The target is the regulatory protein RecX from Bacillota.

Target sequence: MIDDMFTEEEKQAALDQAYRFLAQRFLSSYELRQKMKRKQIPSDLIDYVEERLIYYDYINDERLAKQVVSYLMREQKYGAYLIKQKMKQRGLDVPRDIENYDELAAAFRIVDKKYGESISDIPRIKIMNFLKNRGFSMSTITKVCEAYQS

Starting minibinder sequence: SVQSRVPGLIHLFLLQLVYIRRQLAKQGKSSDEDVEEAVADNEDLRIALTSIAAEKGLPDYQAALKDIMRKYRGPIEELLRES

Folding the sequences together gives this model.
Amino acid sequence: MIDDMFTEEEKQAALDQAYRFLAQRFLSSYELRQKMKRKQIPSDLIDYVEERLIYYDYINDERLAKQVVSYLMREQKYGAYLIKQKMKQRGLDVPRDIENYDELAAAFRIVDKKYGESISDIPRIKIMNFLKNRGFSMSTITKVCEAYQS
Amino acid sequence: SVQSRVPGLIHLFLLQLVYIRRQLAKQGKSSDEDVEEAVADNEDLRIALTSIAAEKGLPDYQAALKDIMRKYRGPIEELLRES
């Protein structure tokens, strides 16, 4: 039992540490656990803390995932692949919202912002690499390149 | 306490604003504009504020931040004094 393994002081100290992390940024369960592991807090104590934080709604992975995917999609800076990787790096499941992402619109926006009126002077391979590095699909990349061919 | 008077997500966000104000104070900075600039450089805060703005029908995260700083000015000052 957690009560037999740890004193009330140890439990409160672990909670206080978690609050200090959360005061700096919103965290997923994965991110909280990694930060607490780096502080060498035992896993059973981390489980206790996480359970309390979920109960108080200070940790909510589903909410965070929806906030993050919605934000990244609205930025129109990244292809869907890179959005998914950024979310996985945070330990977040990717919501189905990503299926409605207008990746093509985002690709046109970022290309126009990067090159503007000079786009006709830019080699196709340069545009392709720019978009590929930002996680855009080949279908999207092809469509953007075709739109700028005279 | 502030925790018992506000929703959990809002209370956590106020703690983050207090942390920012304390860091700025170490640099001799104290204005609301300094807080707004620090938030603009913090993607996680922008993400949360964008969600809050959508829920409140506000146009962007900046509007949500200004709304929260105005509405919760008392609670923020109370939290700043607690430590």
């Amino acid at each position: 039992m957690i009560d037999d393994m740890f004193t009330e002081e140890e439990k409160q100290a672990a909670l206080d540490q978690a609050y200090r992390f959360l005061a700096q940024r919103f965290l997923s369960s994965y991110e909280l656990r990694q930060k607490m592991k780096r502080k060498q807090i035992p896993s059973d104590l981390i489980d206790y803390v996480e359970e309390r934080l979920i109960y108080y709604d200070y940790i909510n992975d589903e909410r965070l995932a929806k906030q993050v995917v919605s934000y990244l999609m609205r930025e129109q800076k990244y292809g869907a692949y890179l959005i998914k990787q950024k979310m996985k790096q945070r330990g977040l499941d990717v919501p189905r919202d990503i299926e409605n992402y207008d990746e093509l619109a985002a690709a046109f926006r970022i290309v126009d912002k990067k090159y503007g009126e000079s786009i006709s002077d830019i080699p196709r391979i340069k545009i392709m690499n720019f978009l590929k590095n930002r996680g855009f699909s080949m279908s999207t990349i092809t469509k953007v390149c075709e739109a700028y061919q005279s | 306490s502030v925790q018992s008077r506000v929703p959990g997500l809002i209370h956590l966000f106020l703690l983050q604003l207090v942390y920012i104000r304390r860091q700025l104070a170490k640099q001799g900075k104290s204005s609301d504009e300094d807080v707004e600039e620090a938030v603009a450089d913090n993607e996680d805060l922008r993400i949360a504020l964008t969600s809050i703005a959508a829920e409140k029908g506000l146009p962007d995260y900046q509007a949500a931040l200004k709304d929260i700083m105005r509405k919760y000015r008392g609670p923020i000052e109370e939290l700043l004094r607690e430590s």

Every structure and outcome here is a computed prediction, and no binding has been measured.

## Design 1: L9V/E43M

The binder's Leu9 rests against the target's Phe26 and Arg63, while its Glu43 sits near the target's similarly charged Glu75. What happens when L9V/E43M shortens one and neutralizes the other?

Prediction: The design scores below the starting sequence, which remains the baseline. Met43 meets the target's Tyr71, but Val9 loses Phe26 and only grazes the target's Asp57 and Arg63. The lost packing probably outweighs any relief from repulsion.

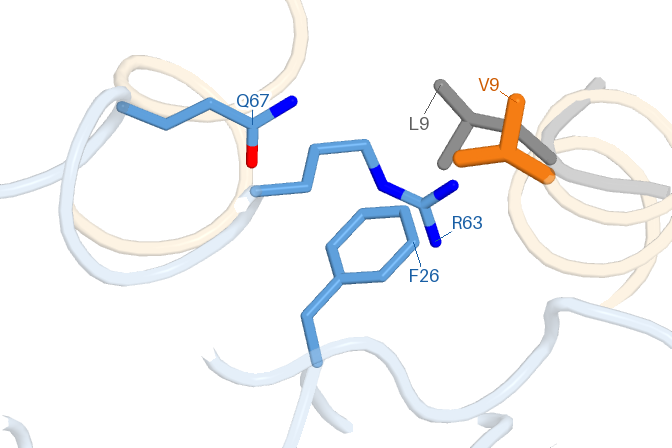
L9V near the target's Phe26, Arg63 and Gln67, with the old side chain gray, the new one orange and target residues blue. The close-ups each come from a single predicted structure, whose polar contacts are dashed; the description keeps to bonds found in a majority of the models.

## Design 2: H11I/D44P

The binder's His11 hydrogen-bonds to the target's Tyr58, and its Asp44 forms salt bridges with the target's Arg25 and Arg90. How does H11I/D44P fare?

Prediction: It scores far below the baseline, with no reliable placement on RecX. Neither new side chain can make those polar contacts, and proline may distort helix 3, so either swap could be responsible.

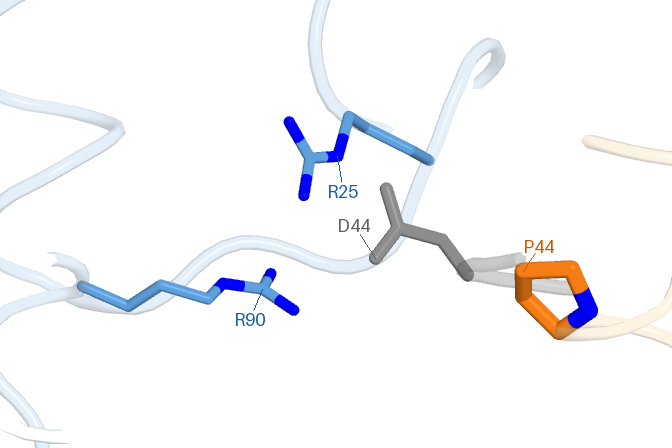
D44P beside the target's Arg25 and Arg90.

## Design 3: Y19F

The binder's Tyr19 lies against the target's Gln24. Does removing its hydroxyl with Y19F matter?

Prediction: This design scores about level with the baseline, and tyrosine stays. Phe19 keeps the Gln24 contact, suggesting that the hydroxyl adds little.

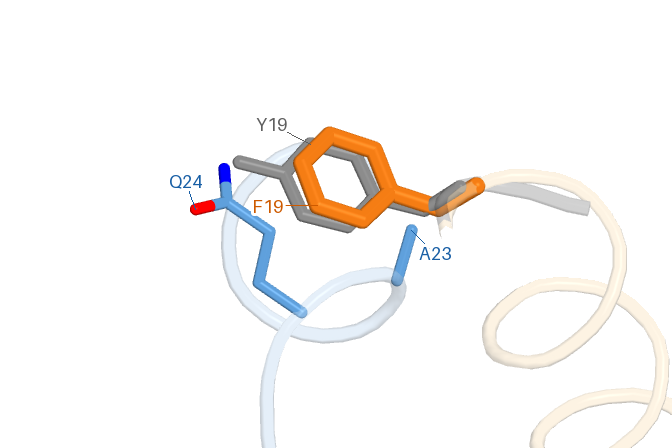
Y19F with the target's Ala23 and Gln24.

## Design 4: Q3N/L15F

The binder's Gln3, in a loop, hydrogen-bonds to the target's Tyr58, and its Leu15, in helix 1, brushes the target's Ala23. What comes of Q3N/L15F?

Prediction: The result is roughly a tie, leaving the baseline unchanged. Phe15 reaches the target's Tyr19 and Ala23, and the binder's own Tyr19 also meets Ala23. However, the shorter Asn3 has no lasting partner, and the binder's Arg46 stops packing against the target's Tyr71. Gains and losses may cancel.

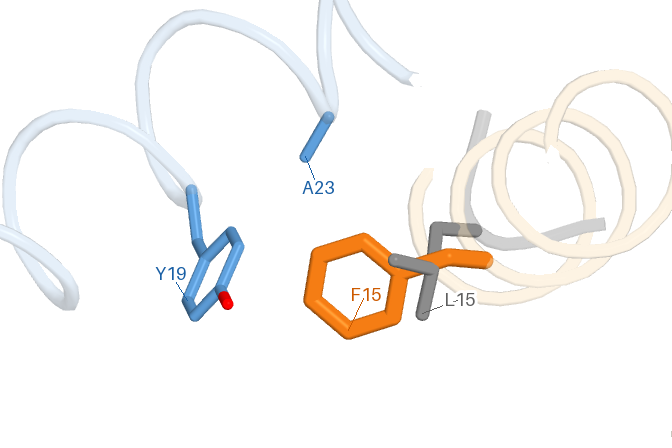
L15F with the target's Tyr19 and Ala23.

## Design 5: A48V

In helix 3, the binder's Ala48 touches Phe26, an aromatic residue in a target loop. What do the two extra carbons of A48V do?

Prediction: The design scores far above the baseline and replaces it. Val48 has the same partner, so its larger nonpolar side chain probably fills the space beside the Phe26 ring more snugly.

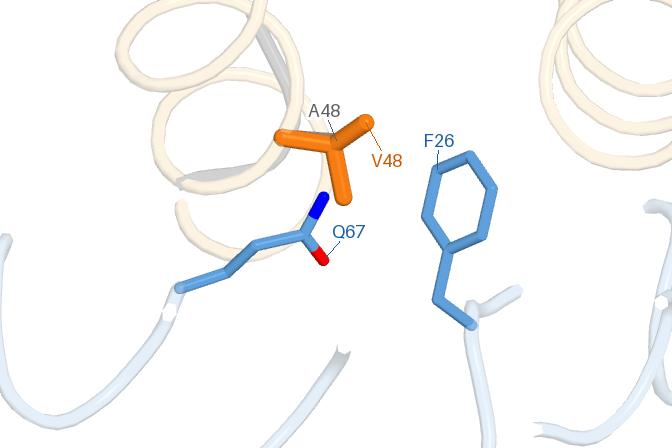
A48V beside the target's Phe26 and Gln67.

## Design 6: I47H

The binder's Ile47 nestles among Gln67, Val68 and Tyr71 on a target helix. How does this patch receive the ring introduced by I47H?

Prediction: The swap scores far below the baseline. His47 retains only Tyr71, and a flat, polar ring likely fits this site less well than a branched hydrocarbon.

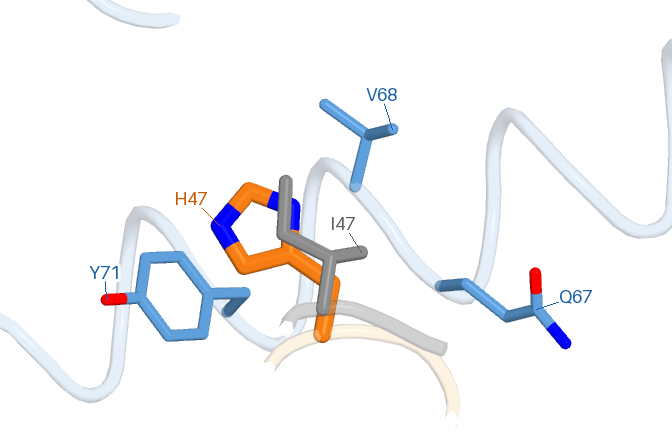
I47H with the target's Gln67, Val68 and Tyr71.

## Design 7: Q16F/I47S

The binder's Gln16 hydrogen-bonds to the backbone of the target's Leu22 and lies along Ala23 through Phe26. Its Ile47 covers the target's Gln67, Val68 and Tyr71. What follows from Q16F/I47S?

Prediction: The pair scores far below the baseline, and the binder's position becomes uncertain. Phenylalanine cannot supply glutamine's hydrogen bond, and serine offers little nonpolar surface, so both may contribute.

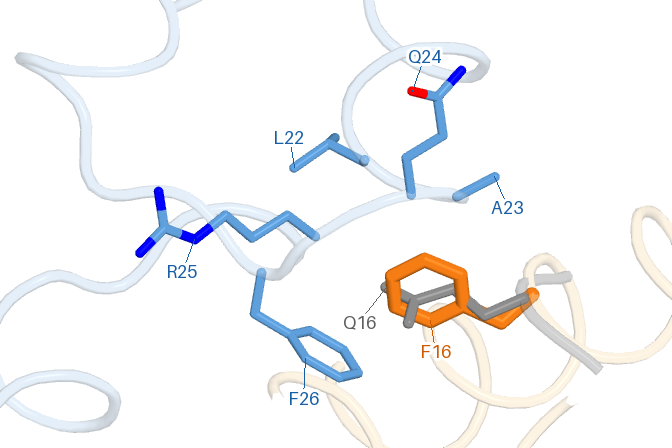
Q16F alongside the target's Leu22 through Phe26.

## Design 8: F13P/I47W

The binder's Phe13 leans on the target's Phe26. What if F13P/I47W puts proline there and enlarges the binder's Ile47, next to the target's Gln67, Val68 and Tyr71?

Prediction: This scores far below the baseline and yields no dependable complex. Tryptophan may be too bulky, or proline may disturb helix 1, but their effects cannot be separated.

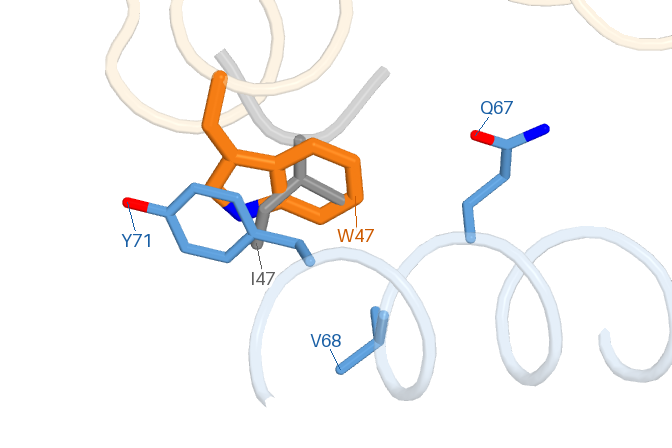
I47W with the target's Gln67, Val68 and Tyr71.

## Design 9: Y19L/D44K

The binder's Tyr19 contacts the target's Gln24, and its Asp44 pairs with the target's Arg25 and Arg90. Where does Y19L/D44K land?

Prediction: It scores far below the baseline, without a clear docking arrangement. Lysine brings a positive charge to a site facing two arginines, a plausible cause, although losing the ring at position 19 could also matter.

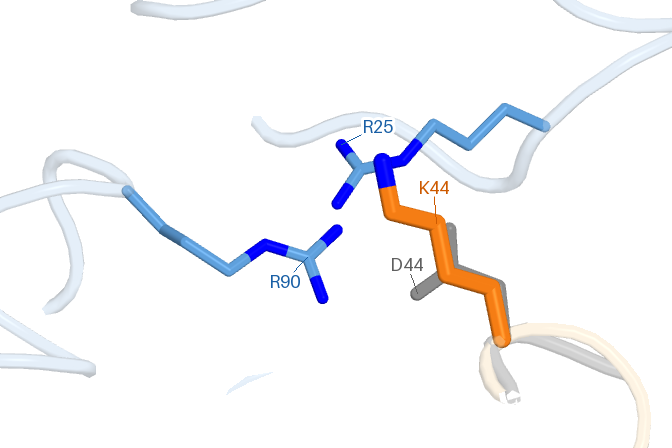
D44K laid onto the earlier design's pose, with the target's Arg25 and Arg90.

## Design 10: L9Y/D44R

L9Y/D44R replaces the binder's Leu9, which touches the target's Phe26 and Arg63, and its Asp44, partner of the target's Arg25 and Arg90. How do the larger side chains fare?

Prediction: The design scores below the baseline. Tyr9 keeps leucine's partners and adds hydrogen bonds with the target's Gln67 and, backbone to backbone, Asp57. Arg44 loses the salt bridges, lying against the target's Tyr71 and near the positive Arg90.

Other contacts come and go: the binder's Gly8 gains a backbone bond to the target's Tyr56, for example, while its Phe13 leaves Phe26 and its Gln16 loses the bond to the target's Leu22. The charge reversal may cost more than the new contacts return.

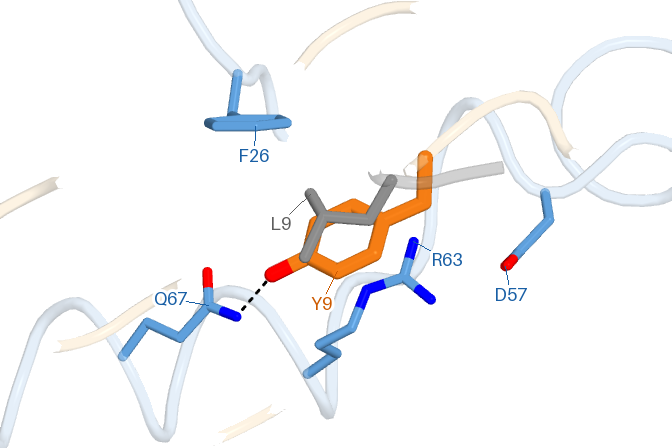
L9Y among the target's Phe26, Asp57, Arg63 and Gln67.

## Design 11: H11Y/P59K

The binder's His11 both touches and hydrogen-bonds to the target's Tyr58, while its loop residue Pro59 has no regular contact with RecX. What does H11Y/P59K bring?

Prediction: Scoring above the baseline, this design takes its place. Tyr11 rests on Tyr58 without the hydrogen bond, and Lys59 finds no consistent partner. The larger ring may pack better, but the contacts do not explain the gain or show which swap supplies it.

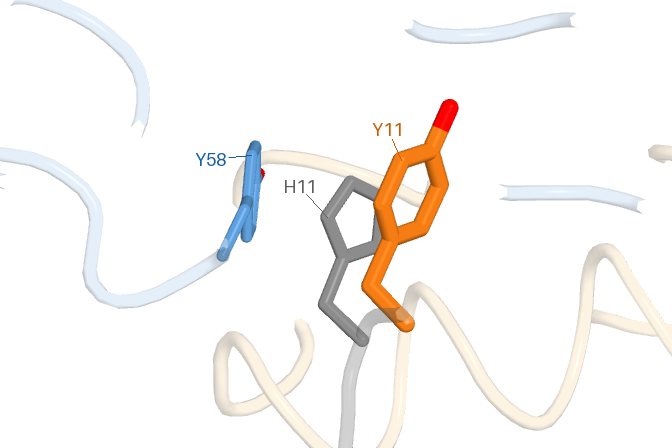
H11Y beside the target's Tyr58.

## Design 12: D44W/I47Q

The binder's Asp44 bridges the target's Arg25 and Arg90, and its Ile47 meets the target's Gln67, Val68 and Tyr71. What happens with D44W/I47Q?

Prediction: The combination scores far below the baseline, and no trustworthy binding geometry emerges. Removing the negative charge and making the nearby nonpolar contact polar may both weaken helix 3's predicted hold.

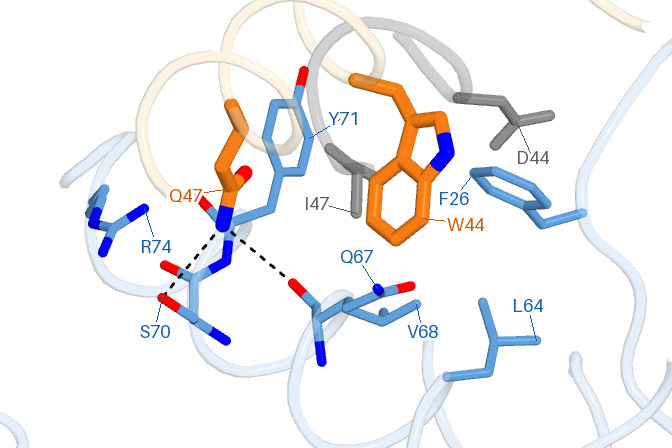
D44W/I47Q with target residues including Phe26, Gln67, Val68 and Tyr71.

## Design 13: G8M/F13M

The binder's Gly8 skims the target's Tyr56 and Tyr58, and its Phe13 contacts the target's Phe26. Do the two methionines of G8M/F13M make a difference?

Prediction: The design scores about even with the baseline and is not carried forward. Met8 settles against the target's Asp57 and Tyr58, and Met13 keeps Phe26. The binder's Gln3 and Leu12 lose packing with the target's Tyr58 and Leu22, respectively, perhaps offsetting the added contact.

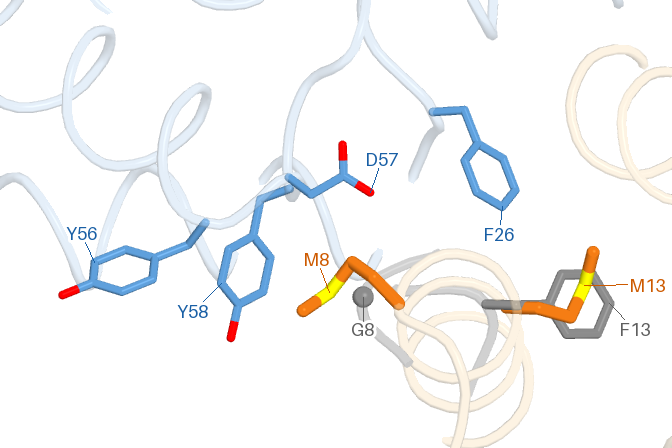
G8M/F13M with the target's Phe26, Tyr56, Asp57 and Tyr58.

## Design 14: G8P/A54D

The binder's Gly8 has only glancing contact with the target's Tyr56 and Tyr58, and its Ala54, in helix 3, has no stable partner. How does G8P/A54D compare?

Prediction: It scores above the baseline, and both swaps are kept. Pro8 fits against the target's Asp57 and Tyr58, while Asp54 forms a salt bridge with the target's Arg74. Proline is often tolerated near a helix's beginning, and either its packing or the new charge pair could explain the gain.

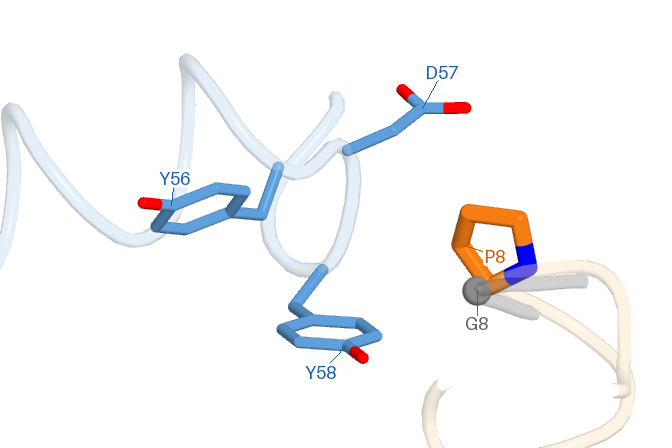
G8P beside the target's Tyr56, Asp57 and Tyr58.

## Design 15: L12P/F13V

The binder's Leu12 touches the target's Leu22, Phe26 and Tyr58, and its Phe13 shares Phe26. What does L12P/F13V do within helix 1?

Prediction: The design scores about the same as the baseline, which stays. Pro12 keeps Phe26 and Tyr58 but loses Leu22, Val13 keeps Phe26, and the binder's Leu9 slips off that ring. The remaining nonpolar contact may suffice, though it does not explain why proline is tolerated here.

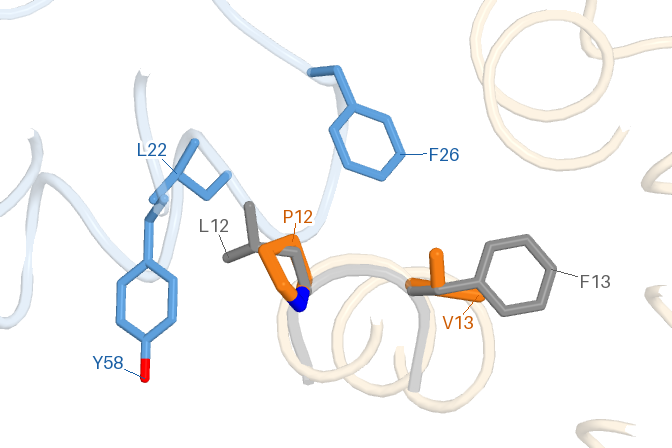
L12P/F13V with the target's Leu22, Phe26 and Tyr58.

## Design 16: Q16Y/I47L

The binder's Gln16 bonds to the target's Leu22 backbone and lines Ala23 through Phe26, while its Ile47 sits on the target's Gln67, Val68 and Tyr71. What is the effect of Q16Y/I47L?

Prediction: Together the swaps score far below the baseline. Leu47 preserves isoleucine's partners, but Tyr16 contacts only the target's Gln24, bonding to that backbone instead. This points toward position 16 as the cause, though neither swap is tested alone.

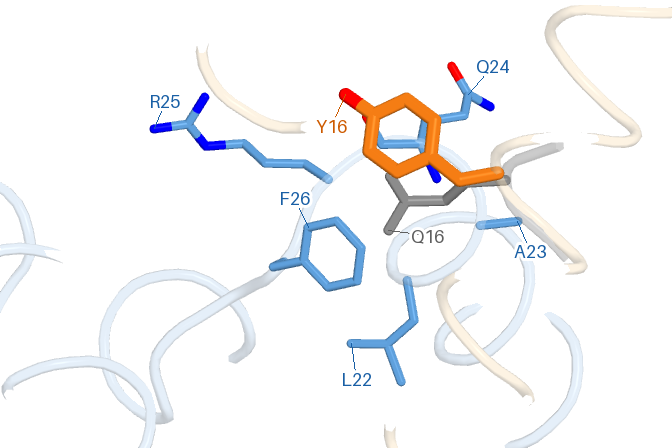
Q16Y alongside the target's Leu22 through Phe26.

## Design 17: L14M/R46K

The binder's Leu14 makes no sustained contact with RecX, while its Arg46 lies against the target's Tyr71 and hydrogen-bonds to it. Does L14M/R46K shift the balance?

Prediction: It scores roughly level, so the baseline stands. Met14 also lacks a regular partner, and Lys46 touches Tyr71 without the hydrogen bond, suggesting that this bond is dispensable.

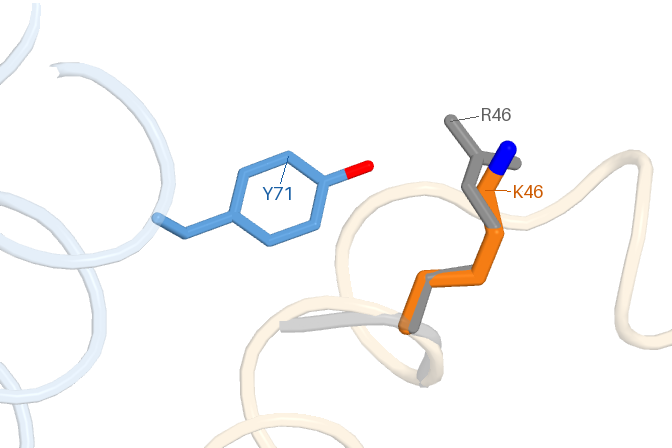
R46K beside the target's Tyr71.

## What the predictions favor

The best overall is design 14, which carries G8P/H11Y/A48V/A54D/P59K. It scores far above the start, and its interface is predicted with confidence.

Final sequence: SVQSRVPPLIYLFLLQLVYIRRQLAKQGKSSDEDVEEAVADNEDLRIVLTSIADEKGLKDYQAALKDIMRKYRGPIEELLRES

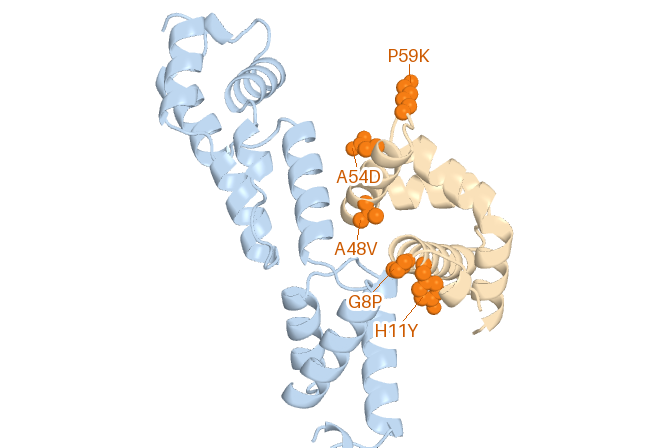
The whole final complex, with the target pale blue, the binder pale orange and side chains that differ from the start as orange spheres.

The predictions favor a binder that surrounds the target's Phe26 with nonpolar side chains at positions 9, 12, 13 and 48. Valine at 48 is the only improvement traced to a single swap. They also favor three particular binder residues: Ile47 for packing against the target's Gln67, Val68 and Tyr71, Asp44 for pairing with its Arg25 and Arg90, and Gln16 for bonding to its Leu22 backbone. Of these, only Ile47 is tested alone.

Around this core, the favored binder sets Pro8 and Tyr11 against the target's Tyr58 and Asp54 opposite its Arg74, though each arrives in a paired swap. There appears to be room for variation at binder positions 12 and 13, for phenylalanine at 19 and for lysine at 46.

The predictions argue against polar or bulky replacements at binder position 47, aromatic rings at 16, and removing or reversing the negative charge at 44.